Fitting a helical minibinder to a PilZ protein

A surface that mixes exposed hydrocarbon with positive charge sets a binder two tasks: to cover the nonpolar patches, and to leave the charged groups in contact with water or a suitable partner. This was the problem posed by the type IV pilus assembly protein PilZ from Ferrimonas balearica, where the site spanned several strands and a basic stretch of helix. Every structure and every judgment of binding that follows was computed, and none was measured.

The target sequence was: MSHDIEVEQDNRREHARLSLRRDPEQPLVLACDGIPARLVKPHWLRDKVLGIGSLKDVSVGGCGLISAAPLAMDSVLQLEVGELSMPCKVVRKSPVQGALHFYGLRWQAMEQDQLLALYSAISRLKSKRDGR

The starting minibinder, of 63 residues, was: NPKEEKSEELLEEMKTVAEVIKELAKDIASGKDVSEETINIFKSFQLVYIELFEEYMENRKKQ

A model of the two together, with the target as the first chain:
Amino acid sequence: MSHDIEVEQDNRREHARLSLRRDPEQPLVLACDGIPARLVKPHWLRDKVLGIGSLKDVSVGGCGLISAAPLAMDSVLQLEVGELSMPCKVVRKSPVQGALHFYGLRWQAMEQDQLLALYSAISRLKSKRDGR
Amino acid sequence: NPKEEKSEELLEEMKTVAEVIKELAKDIASGKDVSEETINIFKSFQLVYIELFEEYMENRKKQ
Repeated sequence: MSHDIEVEQDNRREHARLSLRRDPEQPLVLACDGIPARLVKPHWLRDKVLGIGSLKDVSVGGCGLISAAPLAMDSVLQLEVGELSMPCKVVRKSPVQGALHFYGLRWQAMEQDQLLALYSAISRLKSKRDGR
Repeated sequence: NPKEEKSEELLEEMKTVAEVIKELAKDIASGKDVSEETINIFKSFQLVYIELFEEYMENRKKQ
């Protein structure tokens, strides 16, 4: 079951963070507020860091990210979260505020193990924050 | 080695995030029409900054 069915009914008008908190059967979309993500362009000599952003959500198909980095539509890059590096493509770009844009990223070859590792890394960070 | 490259990268990322936080703080301080989304983005980048700082400190531990 994709996350779209449960989220599309009523929660679109609220921010995505609120819909995920209200659903007792957590949808497939994982809220990521404040998870650092690096945008990296691979290069033969040295990878180029394009910028850093804040993850907004993660799903089986991709993720949402807010960043001041100027990314072009359809560009392919690596998203680095912790020690994980995942190829992705910019499929949506929306202005947010000032230099900030929302970027929708589609995974370009996500394996199940890699996705599970990403969910685990995000969950560990969220647990660390909640450890009082 | 710890090549100092990682530490320099983290510091540069922290500077970039701090600039984002500063611009959002100016918008919030300017008063009305500040959306809940702007406040949530502000909070999220503060959390990003904290995580980068912790990573920086771990990278700089004596080892």

Two binder helices faced the target. A script chose the edits, all in the binder, and each variant was compared with the best design so far, called the template.

The first variant was p.Glu36Phe + p.Phe45Ser + p.Leu47His, on the second helix. Glu36 had no steady partner, Phe45 lay against target Ser54, Ile66 and Leu100, and Leu47 met target Gly34 and Arg129. When these edits were modeled, the complex was greatly destabilized. No reliable pose emerged. Losing the aromatic ring plausibly uncovered a nonpolar patch, although that edit was not isolated.

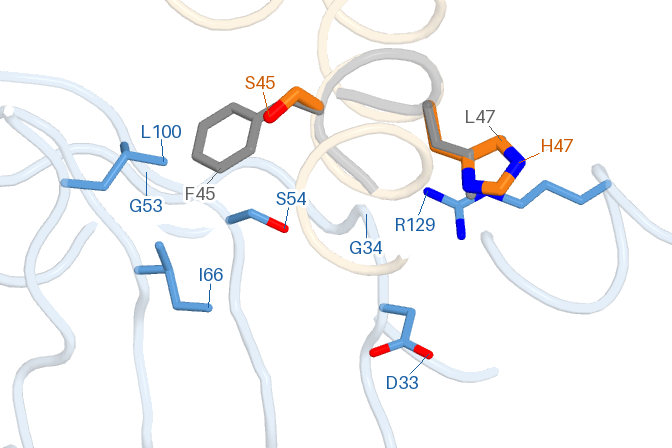
The p.Phe45Ser + p.Leu47His edits on the template's pose near target Ile66, Leu100 and Arg129, with old side chains gray, new ones orange and target residues blue. Throughout, dashed lines are the polar contacts of just the one model drawn; the description keeps to bonds found in a majority of the models.

In p.Leu10Val + p.Glu13Gln + p.Glu36Leu, the main contact at stake belonged to Glu13 on the first helix, which touched target Ile52 and formed a salt bridge with target Arg38. Leu10 grazed that arginine, and Glu36 was free. Set against the template, the variant was predicted to be a roughly equivalent binder. Gln13 hydrogen-bonded to the arginine, suggesting that a neutral polar group could serve here.

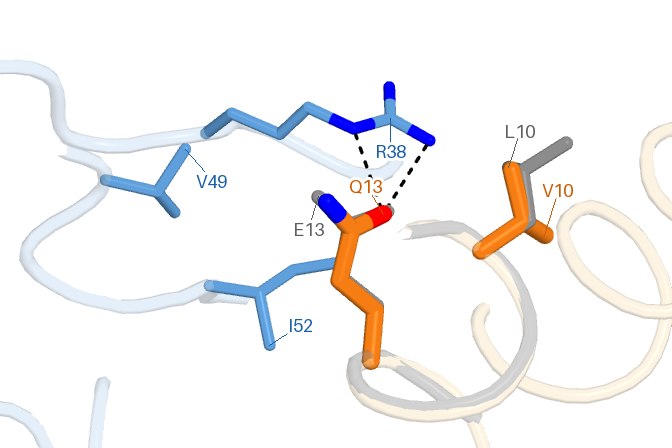
The p.Leu10Val + p.Glu13Gln edits beside target Arg38, Val49 and Ile52.

The variant p.Val20Leu + p.Glu36Trp + p.Glu51Trp enlarged Val20, which touched target Leu100, along with the free Glu36 and the well-connected Glu51. The latter rested on target Pro36 and Leu125 and paired with target Lys128 and Arg129. Predicted affinity about matched the template's. Leu20 also reached target Ala68, while Trp51 lay against the glutamate's former partners and hydrogen-bonded to the backbone of target Gly34. Packing may have compensated for the lost salt bridges.

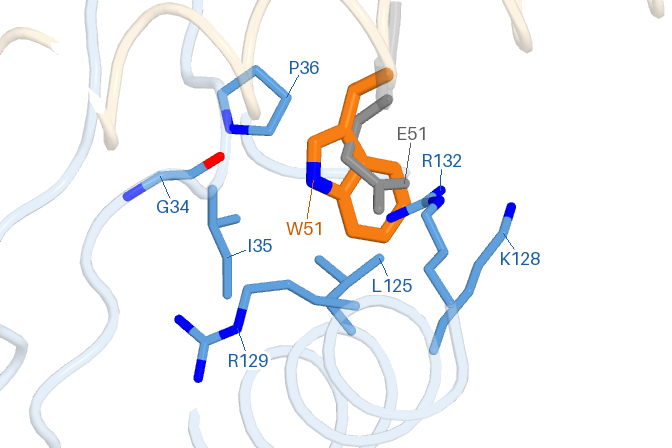
The p.Glu51Trp edit among target Gly34, Pro36, Lys128 and Arg129.

Next, p.Leu24Ser + p.Thr38Asn + p.Leu52Trp replaced residues that met target Leu100, Gln97 and Ile52, respectively, the threonine through a hydrogen bond. By prediction, this was likely a large setback. The binder could not be placed with confidence. Tryptophan may have fitted poorly in the leucine's space, but either companion edit could have contributed.

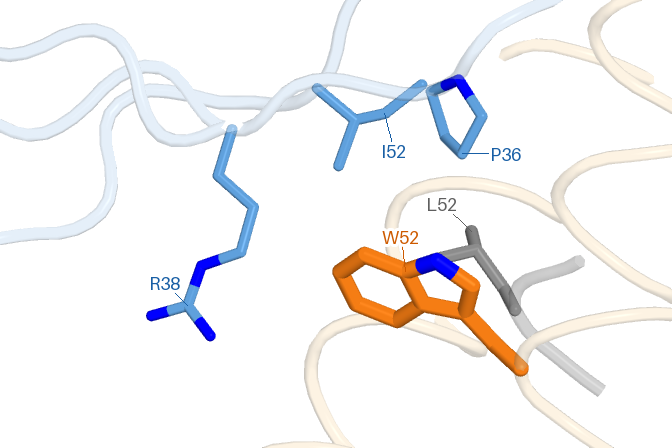
The p.Leu52Trp edit near target Pro36, Arg38 and Ile52.

In p.Val20Leu + p.Leu24Asn + p.Val48Leu, the first two positions had touched target Leu100, while Val48 had sat against target Gly34, Pro36 and Ser54. This sequence was predicted to bind far more loosely, and it had no dependable pose. Because Leu20 had been tolerated earlier, suspicion fell on the polar Asn24 or on crowding by Leu48.

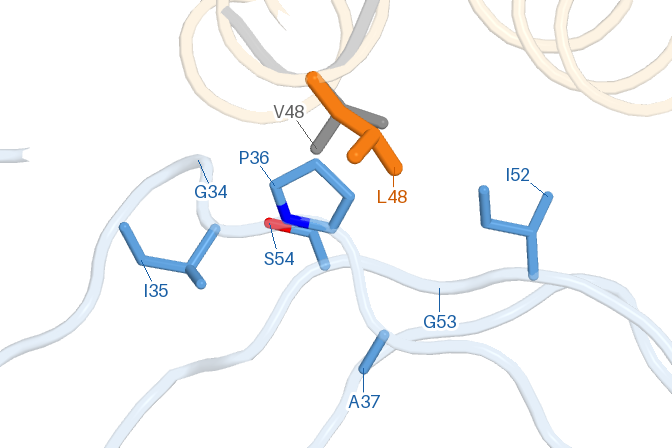
The p.Val48Leu edit on the template's pose beside target Gly34, Pro36 and Ser54.

The edits p.Phe45Trp + p.Leu47Asn + p.Glu51Leu changed the ring over target Ile66 and Leu100, the leucine beside target Gly34, and the glutamate paired with target Lys128 and Arg129. What they produced in the model was essentially unaltered binding. Trp45 spread onto target Ile52, Gly53 and Ser67, Asn47 kept the leucine's contacts, and Leu51 met target Ile35, Pro36, Lys128 and Arg129. Lysine and arginine have hydrocarbon stems, which may explain their tolerance of a nonpolar neighbor.

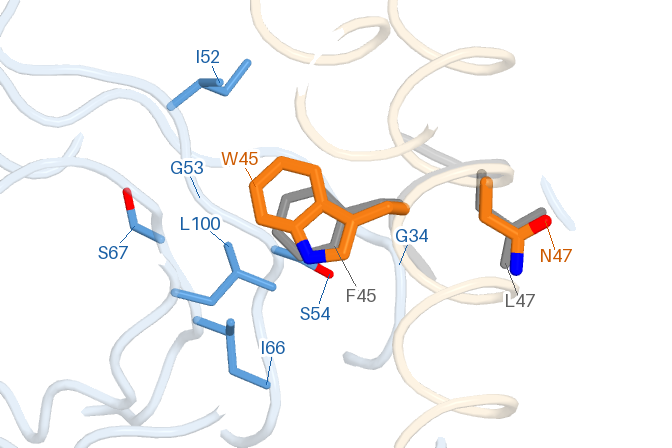
The p.Phe45Trp + p.Leu47Asn edits with target Gly34, Ile52, Ile66 and Leu100.

With p.Glu5Ala + p.Glu51Asp + p.Glu54Lys, each edit altered a salt bridge: Glu5 had paired with target Arg46, Glu51 with target Lys128 and Arg129, and Glu54 with that same lysine. Predicted affinity decreased relative to the template. Of these pairings, only that of position 51 with target Arg129 survived. Lys54 also brought positive charge near the basic helix, so poorer charge matching was a plausible cause.

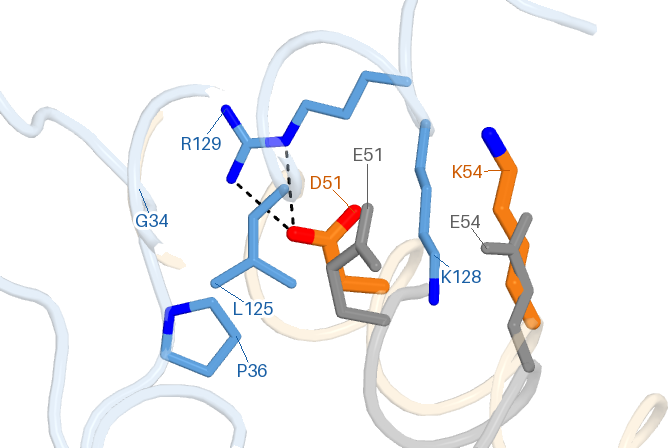
The p.Glu51Asp + p.Glu54Lys edits facing target Pro36, Lys128 and Arg129.

The combination p.Glu13Asn + p.Leu24Asn + p.Glu51Gln put amides in place of the acid at target Arg38, a leucine on target Leu100 and the acid at the target's basic helix. Set against the template, it was a weaker predicted binder. Asn24 hydrogen-bonded to target Gln97, but Asn13 retained only target Ile52, and Gln51 only target Pro36. Unlike leucine, glutamine apparently gave up the salt bridges without packing in return.

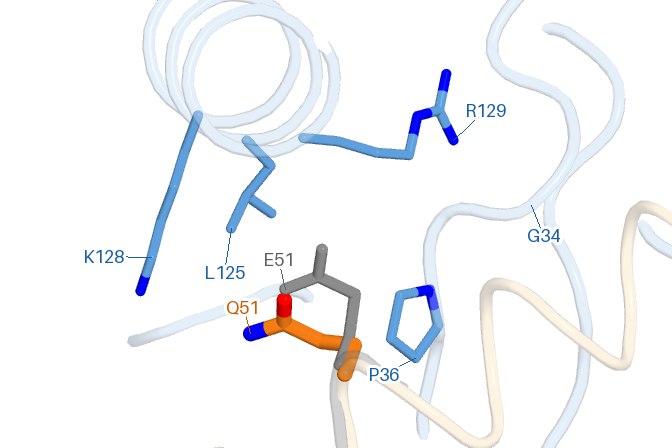
The p.Glu51Gln edit near target Pro36, Leu125, Lys128 and Arg129.

In p.Glu13Asn + p.Glu37Asp + p.Leu52Lys, the old glutamates had paired with target Arg38 and Lys56, respectively, and Leu52 had covered target Ile52. When the edits were modeled, the complex was severely destabilized, leaving no trustworthy arrangement to inspect. A lysine on a nonpolar patch near target Arg38 was one likely liability.

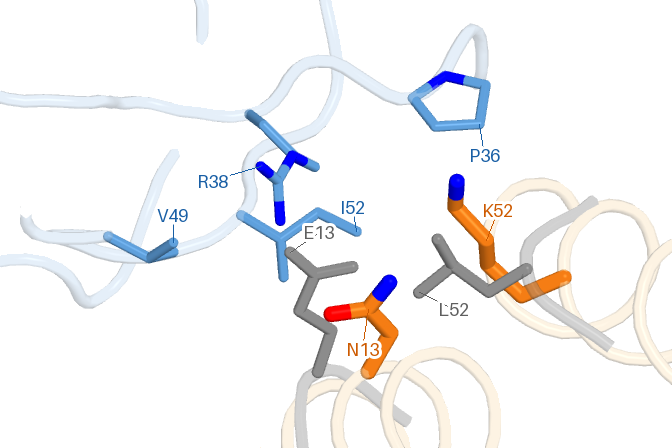
The p.Glu13Asn + p.Leu52Lys edits with target Pro36, Arg38 and Ile52.

The variant p.Asp27Glu + p.Ser44Asn + p.Glu54Gln altered, in order, hydrogen bonds to target Gln97 and Ser54 and a salt bridge to target Lys128. The prediction made it likely a wash. All gave way to simple or glancing contact, while binder Glu58 took up the lysine, perhaps offsetting the loss.

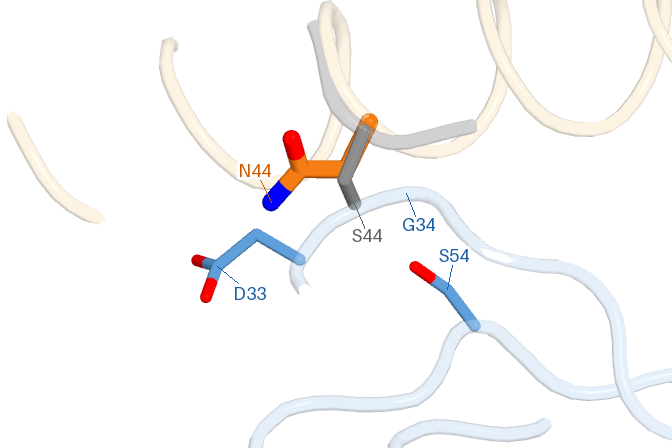
The p.Ser44Asn edit beside target Asp33, Gly34 and Ser54.

Before p.Lys6Leu + p.Glu37Gln + p.Val48Thr, Lys6 lay near the like charge of target Arg38, Glu37 paired with target Lys56, and Val48 rested on target Gly34, Pro36 and Ser54. The edited sequence bound with about unchanged tightness in the model. The repulsion and the salt bridge both disappeared. Thr48 stayed on the proline and hydrogen-bonded to the glycine backbone and the serine, suggesting that a valine-like shape suited this spot even with a hydroxyl.

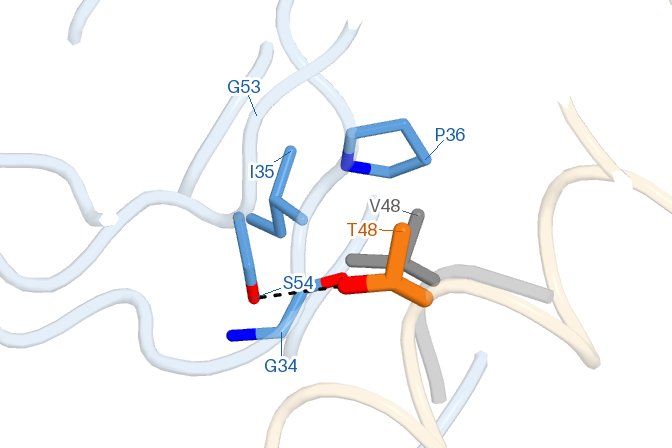
The p.Val48Thr edit against target Gly34, Pro36 and Ser54.

The edits p.Leu47Asn + p.Ile50Gly + p.Glu51Leu clustered on the second helix. Leu47 had touched target Gly34 and Arg129, Ile50 had no lasting contact, and Glu51 had paired with the target's basic helix. What they produced was tighter predicted binding, and this variant became the template. Leu51 lay against target Pro36, Lys128 and Arg129, binder Val48 gained a backbone hydrogen bond with target Gly34, and binder Glu58 paired with target Lys128. Asn47 and Leu51 had brought no gain alongside Trp45, so either Gly50 or the retained Phe45 may have let the helix settle better.

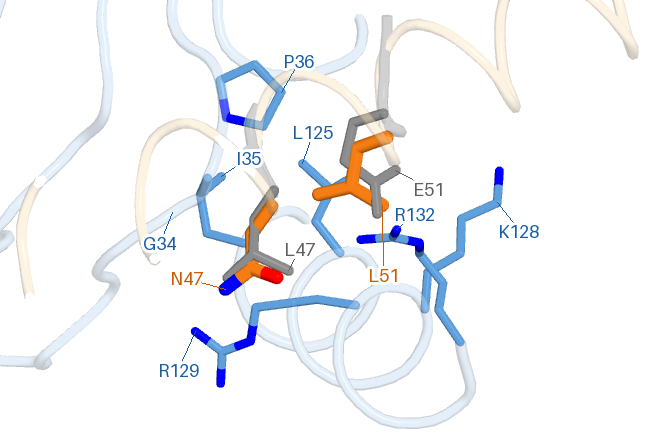
The p.Leu47Asn + p.Glu51Leu edits among target Gly34, Pro36, Lys128 and Arg129.

On this template, p.Leu24Ile + p.Gln46Ser + p.Leu51Arg changed a leucine on target Leu100, a glutamine without a steady partner, and the new leucine against the basic helix. Predicted affinity decreased sharply. Arg51 hydrogen-bonded to the target backbone but sat close to target Arg129, and Ile24 lost touch with target Leu100. Repulsion and lost packing probably outweighed the added bonds.

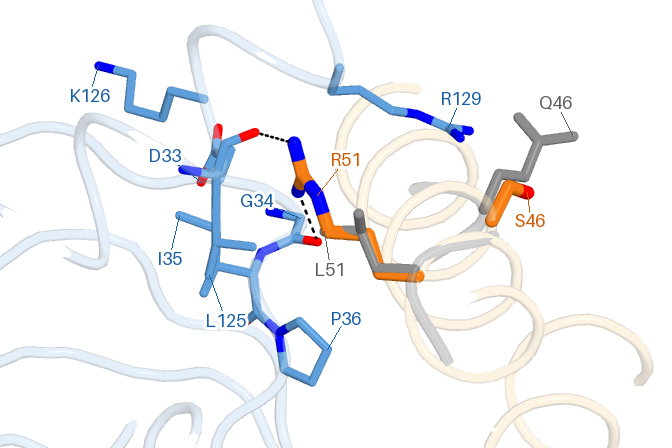
The p.Gln46Ser + p.Leu51Arg edits near target Gly34, Leu125 and Arg129.

In p.Asp27Met + p.Ser44Pro + p.Leu52Ser, Asp27 had hydrogen-bonded to target Gln97, Ser44 had brushed target Asp33, Gly34 and Ser54, and Leu52 had covered target Pro36 and Ile52. Set against the template, the variant was a much weaker predicted binder, with no convincing pose. Proline may have distorted the second helix, and serine would have offered little nonpolar cover.

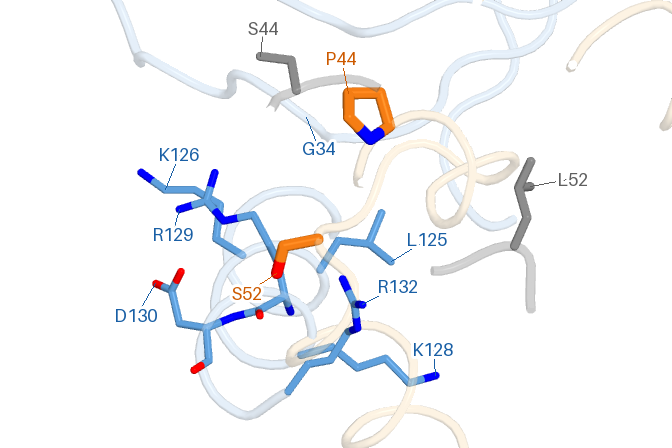
The p.Ser44Pro + p.Leu52Ser edits on the template's pose, with target Gly34, Leu125 and Arg129.

The variant p.Glu13Asp + p.Val20Pro + p.Leu24Arg shortened the acid paired with target Arg38 and replaced the first helix's contacts with target Leu100. When it was modeled, the complex was largely unaffected. Asp13 kept the salt bridge, joined by binder Glu9. Pro20 and Arg24 both still touched target Leu100, and Arg24 hydrogen-bonded to target Gln97. These contacts may have offset the usual cost of proline in a helix.

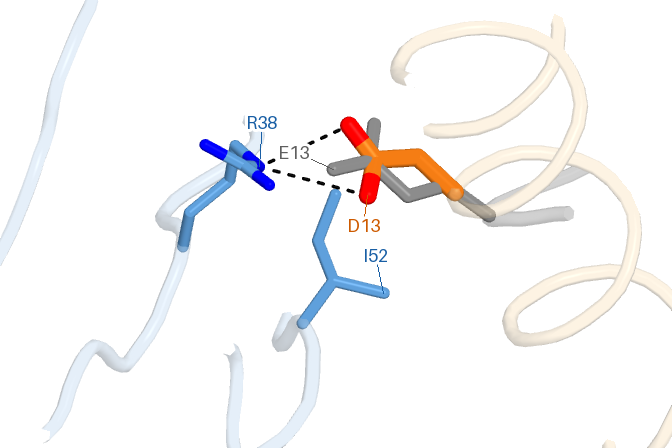
The p.Glu13Asp edit beside target Arg38 and Ile52.

Along the same helix, p.Glu9Gln + p.Glu13Asp + p.Thr16Glu again shortened the partner of target Arg38, and replaced Glu9 and Thr16, which only grazed target Val49 and Ile52, respectively. By prediction it was likely an improvement, and it became the template. Gln9 lay against target Arg38 and Val49, Asp13 held the salt bridge, and Glu16 met target Gly51 and Ile52, hydrogen-bonding to the latter's backbone. Since Asp13 had also appeared in a neutral variant, the closer contacts at positions 9 and 16 were the likelier cause, though neither was isolated.

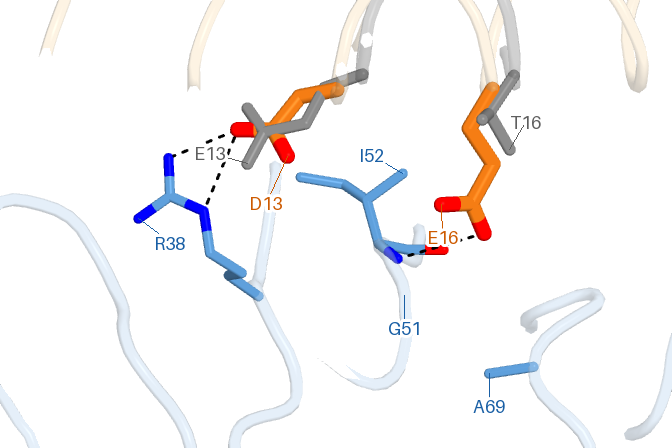
The p.Glu13Asp + p.Thr16Glu edits with target Arg38, Gly51 and Ile52.

That variant was the best overall, with a confidently predicted interface and better computed binding than the start. It carried p.Glu9Gln + p.Glu13Asp + p.Thr16Glu + p.Leu47Asn + p.Ile50Gly + p.Glu51Leu.

Its sequence was: NPKEEKSEQLLEDMKEVAEVIKELAKDIASGKDVSEETINIFKSFQNVYGLLFEEYMENRKKQ

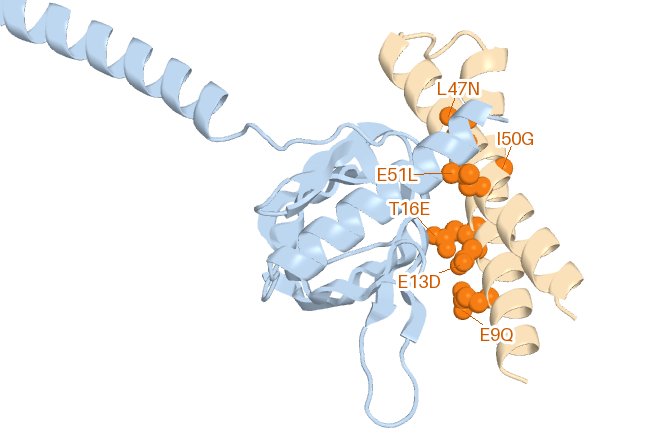
The final complex, with the target pale blue, the binder pale orange and side chains that differ from the start as orange spheres.

Because edits always came in groups, the preferences of single positions remained inferences. The predictions favored a nonpolar center on the binder's second helix: an aromatic ring at 45 over target Ile66 and Leu100, a small branched side chain at 48 beside target Gly34, and leucine at 52 on target Pro36 and Ile52. At 51 they favored leucine against the basic helix, in company with Asn47 and Gly50, although glutamate and tryptophan were tolerated.

Around that center, they favored acids at binder positions 13 and 58 for target Arg38 and Lys128, long polar side chains at 9 and 16, and side chains at 20 and 24 able to reach target Leu100. The changes to avoid, judged by the variants that carried them, were serine at 45, leucine at 48, proline at 44, replacement of Leu52, aspartate or glutamine at 51, and positive charge at 51 or 54, facing the target's basic helix.